# Fitting a minibinder to glycine cleavage system H protein

A single phenylalanine marked the binding site, sitting on a strand among valines and acidic residues. It belonged to the target, glycine cleavage system H protein from an unclassified Acidobacteriota bacterium.

Target: MSNPSDLKYTQTHEWIRVEGTKGTVGITDFAQHELGDIVFVEAPAPGTSLSAGSPMGSVESVKAVSEVNAPLSGAVAEVNPELADHPELLNQDPYGKGWILKMTLSDPGALGGLMDAAAYEKYVAEVTH

Starting binder, 63 residues: DEELLREIERFAREVERGEAEDPRKRLIRFFRRVRRAPISERLRERMRRILIRIYLILKEREQ

Computed backbone of the complex, before any changes:
């Protein structure tokens, strides 16, 4: 599955789609493959402050539990209501229906510090080499 | 705790007998409860092993 070109990516395998001062956040296709079958997603409640690069929640698979880091700073606006009963959406549609949360960005300019799709693809090739 | 473990063990027996109602949704909710429970990591891992066994039973039946 290709990494959408309209997203920005982190070294810890989160994606964010930025539209003005709003961001939608999830985990990448690479991350969900590495985790395996996902059975639980923990996301922070709306109103929670997020700091770029810091843990905001977690994803549990049959193999492991991994932290999910905030791609940018801001505050949680909405959590995907489907994930409580359908965490497998992260496996099935990581860039679409498998979004984890939406947030308001406190510093949209920080977006420039994240990887685009080409940079992320190179990064993944290097760390899995 | 002991109550959560007993609930999970009962659920496992229901699934094994083919008697569990809506077993996939219940399984997902048990994973959430175990992850959030204020229990030792040893007990959490024991509960997780039971839930993974249930997961494998349900996955095989969906083929």
């Amino acid at each position: 599955m290709s990494n959408p070109s309209d997203l920005k990516y982190t070294q810890t395998h989160e994606w964010i789609r930025v539209e003005g001062t709003k961001g939608t956040v999830g985990i990448t296709d690479f991350a969900q493959h590495e985790l395996g079958d996902i059975v639980f997603v923990e996301a922070p409640a709306p109103g929670t402050s997020l700091s770029a690069g810091s843990p905001m929640g977690s994803v549990e698979s049959v193999k492991a539990v991994s932290e999910v880091n905030a791609p940018l700073s801001g505050a949680v606006a909405e959590v995907n209501p489907e994930l409580a009963d359908h965490p497998e959406l992260l496996n099935q549609d990581p860039y679409g229906k498998g979004w984890i949360l939406k947030m308001t960005l406190s510093d949209p300019g920080a977006l420039g510090g994240l990887m685009d799709a080409a940079a992320y693809e190179k990064y993944v090739a290097e760390v899995t080499h | 705790d002991e109550e959560l473990l007993r609930e999970i063990e009962r659920f496992a027996r229901e699934v094994e007998r083919g008697e569990a109602e809506d077993p996939r949704k219940r399984l997902i909710r048990f994973f959430r409860r175990v992850r959030r429970a204020p229990i030792s990591e040893r007990l959490r891992e024991r509960m997780r092993r039971i839930l993974i066994r249930i997961y494998l039973i349900l996955k095989e039946r969906e083929q």

All structures and binding effects here were computed, so however plausible, they remain unmeasured predictions. The binder's second and third helices faced the target. Each candidate was built on the baseline, the best design up to that point.

## 1. L27->K/R32->K

In the binder's second helix, L27 had no steady target contact, while R32 lay against target F40 and hydrogen-bonded to the backbone of target A84. Incorporating these edits was predicted to reduce affinity. No reliable binding pose emerged, so contacts could not explain the decline.

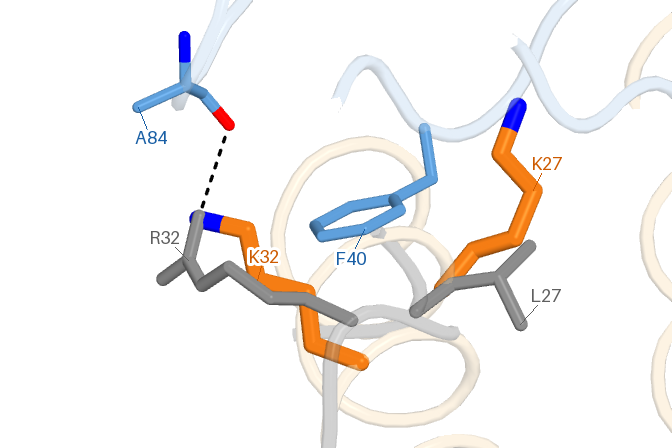
R32->K/L27->K near target F40 and A84, with old side chains gray, new ones orange and target residues blue. The close-ups each come from a single predicted structure, whose polar contacts are dashed; the text goes by what most predictions agree on, which may be fewer bonds.

## 2. I28->M/R32->D

Binder I28 rested on target V39 and P87, one turn from R32. Relative to the baseline, the edits greatly weakened the modelled association. The pose was uncertain, but aspartate probably suited this acidic surface poorly.

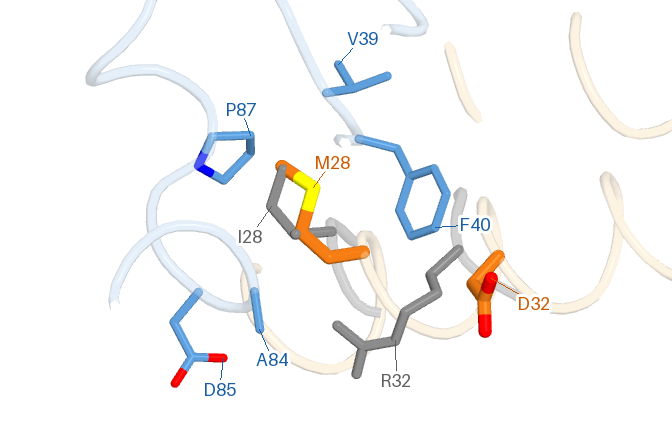
I28->M/R32->D near target V39, F40, A84, D85 and P87.

## 3. R35->K/K59->N

Binder R35 covered target F40 and V65, and K59, on the third helix, formed a salt bridge with target D37. This candidate was predicted to bind far more loosely and had no dependable pose. Asparagine gave up a charge pair, while lysine lacked arginine's flat guanidinium group. Either loss might have mattered.

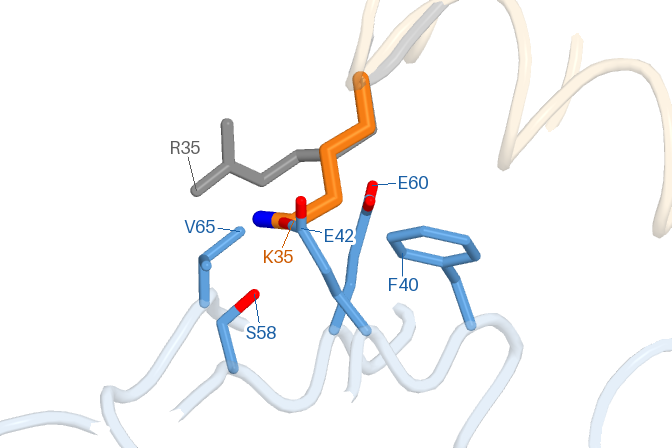
R35->K, laid onto the baseline pose, near target F40, E60 and V65.

## 4. R24->V/R48->K

Binder R24 formed a salt bridge with target E88. On the third helix, R48 lay along target E60, paired with its charge and hydrogen-bonded to the target's S61 backbone. In brief, the prediction was much worse. Placement was unresolved, but valine could not form a salt bridge, and lysine might not have managed all of arginine's interactions at once.

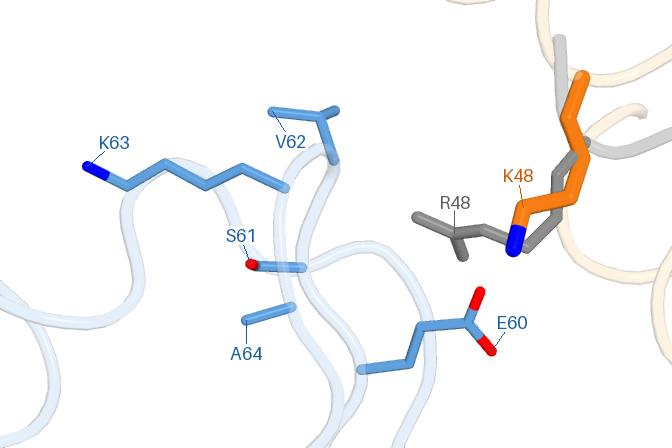
R48->K near target E60, S61 and V62.

## 5. F31->T/R35->Y

In the second helix, F31 touched target V39, and R35 touched target F40 and V65. Incorporating the pair sharply reduced predicted affinity and left no trustworthy pose. Threonine offered less hydrophobic surface, and tyrosine removed a positive charge near target E60, both plausible costs.

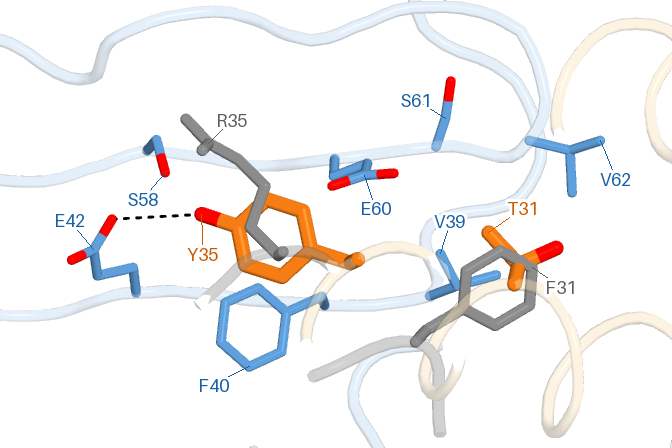
R35->Y/F31->T near target V39, F40 and E60.

## 6. R35->Q/Y55->W

Binder R35 lay over target F40 and V65. On the third helix, Y55 hydrogen-bonded to target D37 and leaned on it and V62. Against the baseline, the computed association was much weaker. No clear pose formed, perhaps because glutamine was uncharged or tryptophan fitted the tyrosine's space poorly.

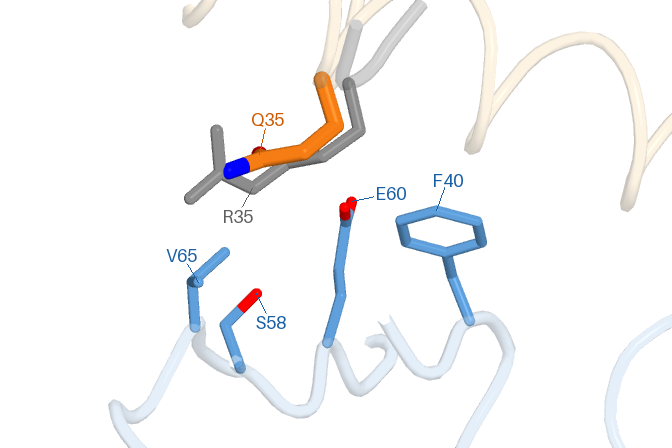
R35->Q near target F40, E60 and V65.

## 7. R29->K/Y55->M

Binder R29, in the second helix, paired with target D85, while Y55 met target D37 and V62. Predicted binding was far looser, with no settled pose. Lysine preserved the charge, so losing the aromatic ring was a plausible cause, though it was not tested alone.

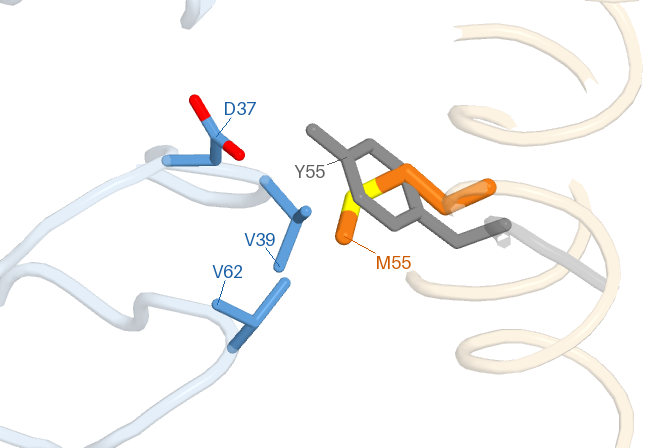
Y55->M near target D37, V39 and V62.

## 8. P38->R/L56->Y

Neither P38, in a binder loop, nor L56, in the third helix, touched the target consistently. In a word, the prediction was better, and this candidate became the baseline. Y56 just grazed target V62, and R38 made no steady contact. Those contacts explained little, although the larger ring or added positive charge might have helped.

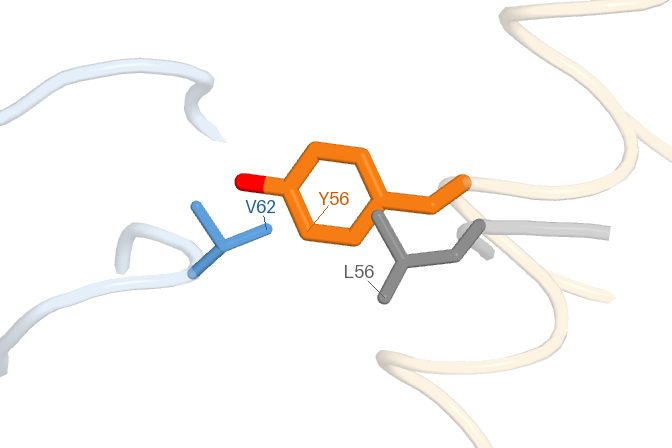
L56->Y near target V62.

## 9. R32->M/R35->V

Both binder arginines contacted target F40. R32 also bonded to the target's A84 backbone, while R35 touched target V65 and now paired with E60. Incorporating these edits was predicted to reduce affinity greatly. The pose was undetermined, but exchanging two positive charges for hydrophobic groups probably ill suited the acidic surroundings.

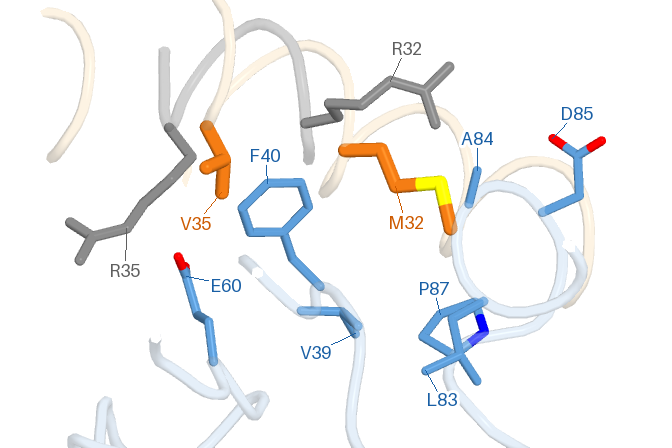
R35->V/R32->M near target F40, E60 and A84.

## 10. R36->A/K59->D

Binder R36, in the second helix, rested on target F40, and K59 paired with target D37. Relative to the baseline, the modelled association weakened severely, leaving no credible pose. Aspartate likely turned attraction to target D37 into repulsion, and alanine offered little reach.

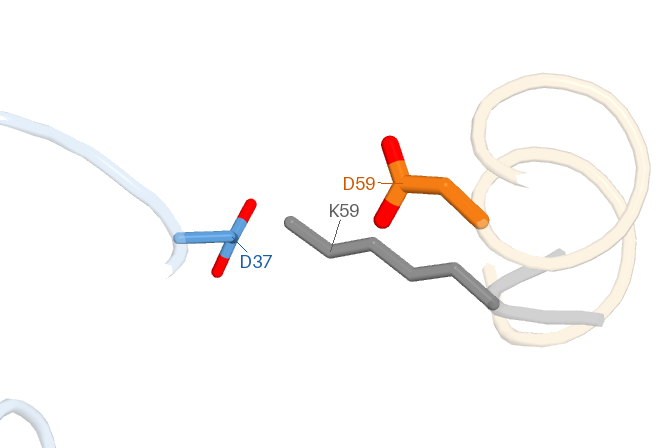
K59->D near target D37.

## 11. R35->I/R36->W

These neighbouring binder arginines both touched target F40, with R35 also reaching target V65 and E60. The candidate was expected to bind much more loosely and could not be placed reliably. Hydrophobic bulk apparently failed to substitute for polar groups beside the target's glutamates.

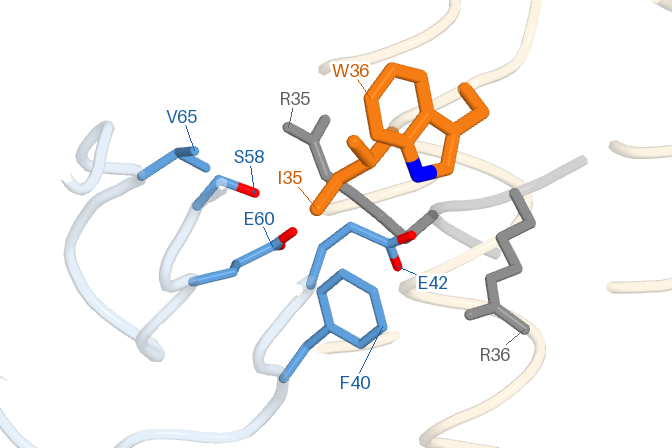
R35->I/R36->W near target F40, E42, E60 and V65.

## 12. R32->K/R48->K

Binder R32 contacted target F40 and A84. R48 paired with target E60 and hydrogen-bonded to the target backbone at S61 and V62. Summed up, the prediction was far worse, again without a reliable pose. Both charges survived, suggesting that arginine's shape or multiple hydrogen-bond donors mattered at one or both positions.

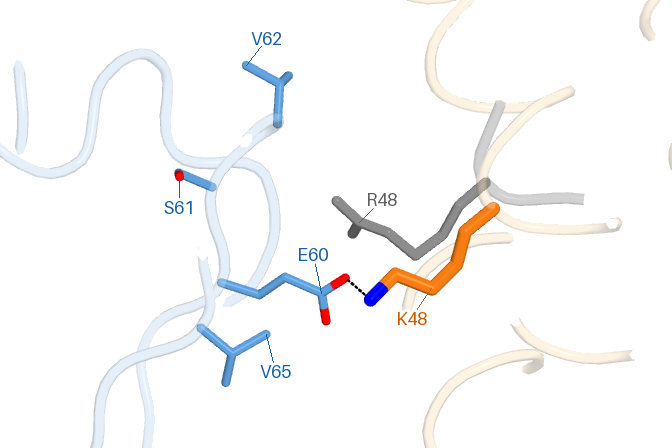
R48->K near target E60, S61 and V62.

## 13. R32->K/R36->H

Both binder arginines lay against target F40, and R32 also bonded to the target's A84 backbone. Incorporating these edits boosted predicted affinity, giving a new baseline.

K32 stayed on target F40 without the backbone bond, and H36 hydrogen-bonded to target E42. Binder K25 took over the salt bridge to target D85 from R29, while I28 lost target V39 and R35 lost its bridge to target E60. The histidine's new bond might have offset these losses. Since lysine was tolerated at binder position 32 here, R48->K became the likelier liability in candidate 12.

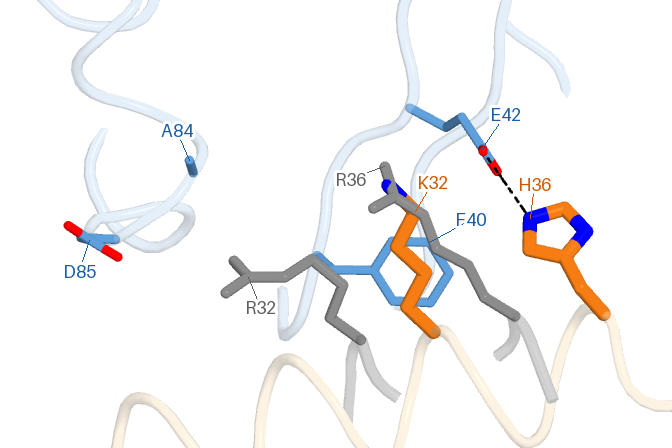
R32->K/R36->H near target F40, E42, A84 and D85.

## 14. R35->M/Y55->S

Binder R35 covered target F40 and V65, while Y55 hydrogen-bonded to target D37 and touched it, V39 and V62. Compared with the baseline, the computed association was far weaker and the pose uncertain. Serine probably supplied too little surface, and methionine removed a charge near the target's glutamates.

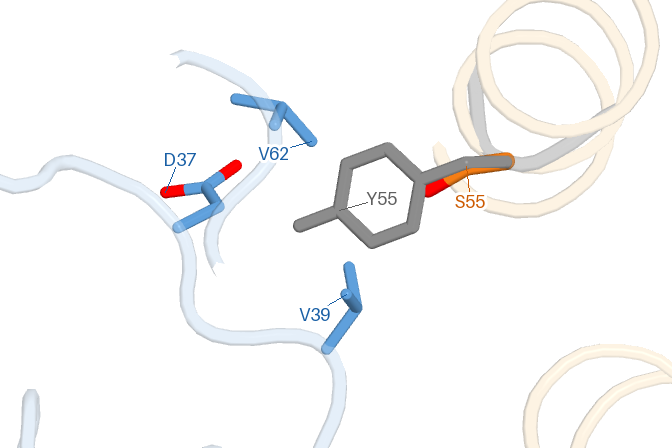
Y55->S, laid onto the baseline pose, near target D37, V39 and V62.

## 15. L27->K/I28->A

Binder L27 still lacked a steady contact, while I28 now rested on target D85 and P87. This candidate was predicted to bind far more tightly and became the baseline.

A28 settled against target A84, and K27 brushed target V39, A84 and P87. Binder R24 gained contact with target D85, K32 reached target E42, and R35 regained its bridge to target E60. Y55 lost its contacts with target D37 and V62. The small alanine might have let the helix reseat, although the edits were not separated. Both lysines from candidate 1 were now present, suggesting that their effect depended on their surroundings.

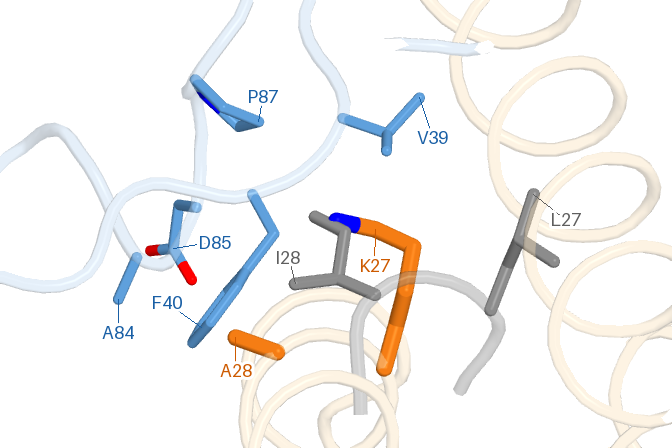
I28->A/L27->K near target V39, F40, A84, D85 and P87.

## 16. A28->M/E62->V

Binder A28 touched target A84, and binder E62, in the terminal loop, sat near the like charge of target E88. In short, the prediction was much worse. M28 contacted target F40 and A84, binder V62 made no steady contact, and binder R24 no longer rested on target D85. Methionine might have displaced the helix, outweighing any relief of charge repulsion.

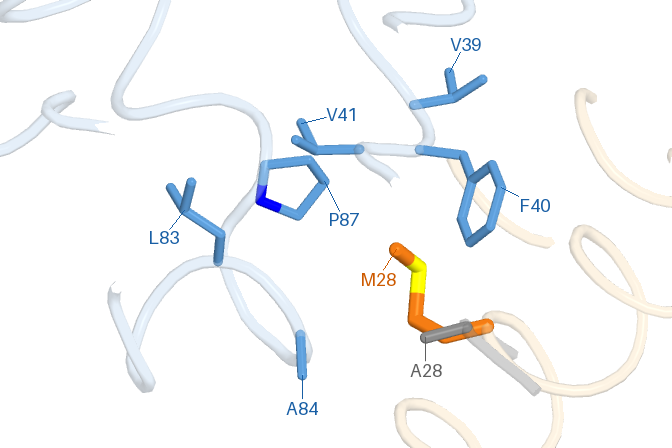
A28->M near target F40, A84 and P87.

## What the predictions favored

Candidate 15 was the best overall, carrying L27->K/I28->A/R32->K/R36->H/P38->R/L56->Y. It had a confidently modelled interface and far better predicted binding than the start.

Final binder: DEELLREIERFAREVERGEAEDPRKRKARFFKRVRHARISERLRERMRRILIRIYYILKEREQ

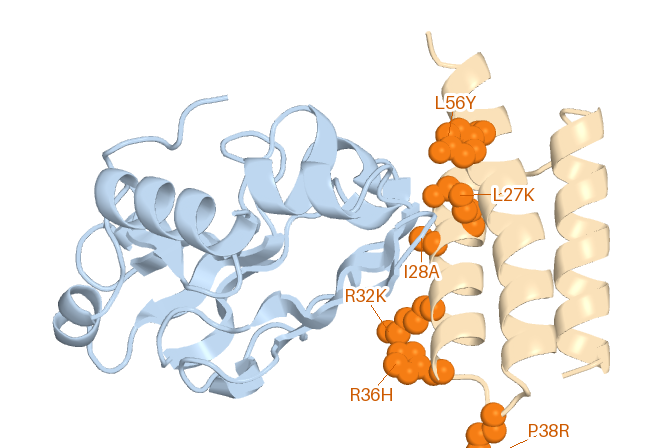
The whole final complex, with the target pale blue, the binder pale orange and side chains differing from the start as orange spheres.

The predictions favored hydrophobic contact around target V39 and F40, bordered by positive and polar groups. Binder F31 covered both residues, Y55 touched target V39, and I52 and Y56 met target V62. Around them, binder R24 and K25 engaged target D85, K32 lay across target F40 and E42, and H36 and Y56 hydrogen-bonded to target E42 and D37, respectively. Binder R35 and R48 both paired with target E60, with R48 also bonding to the adjoining backbone.

Because every edit came in a pair, individual preferences remained inferences. The models favored arginine at binder positions 35 and 48, aromatic rings at 31, 55 and 56, a positive side chain at 32, a hydrogen-bond donor at 36 and a small residue at 28. They argued against aspartate at 32 or 59, methionine at 28, and replacing R35, R48 or Y55, even with a similar residue.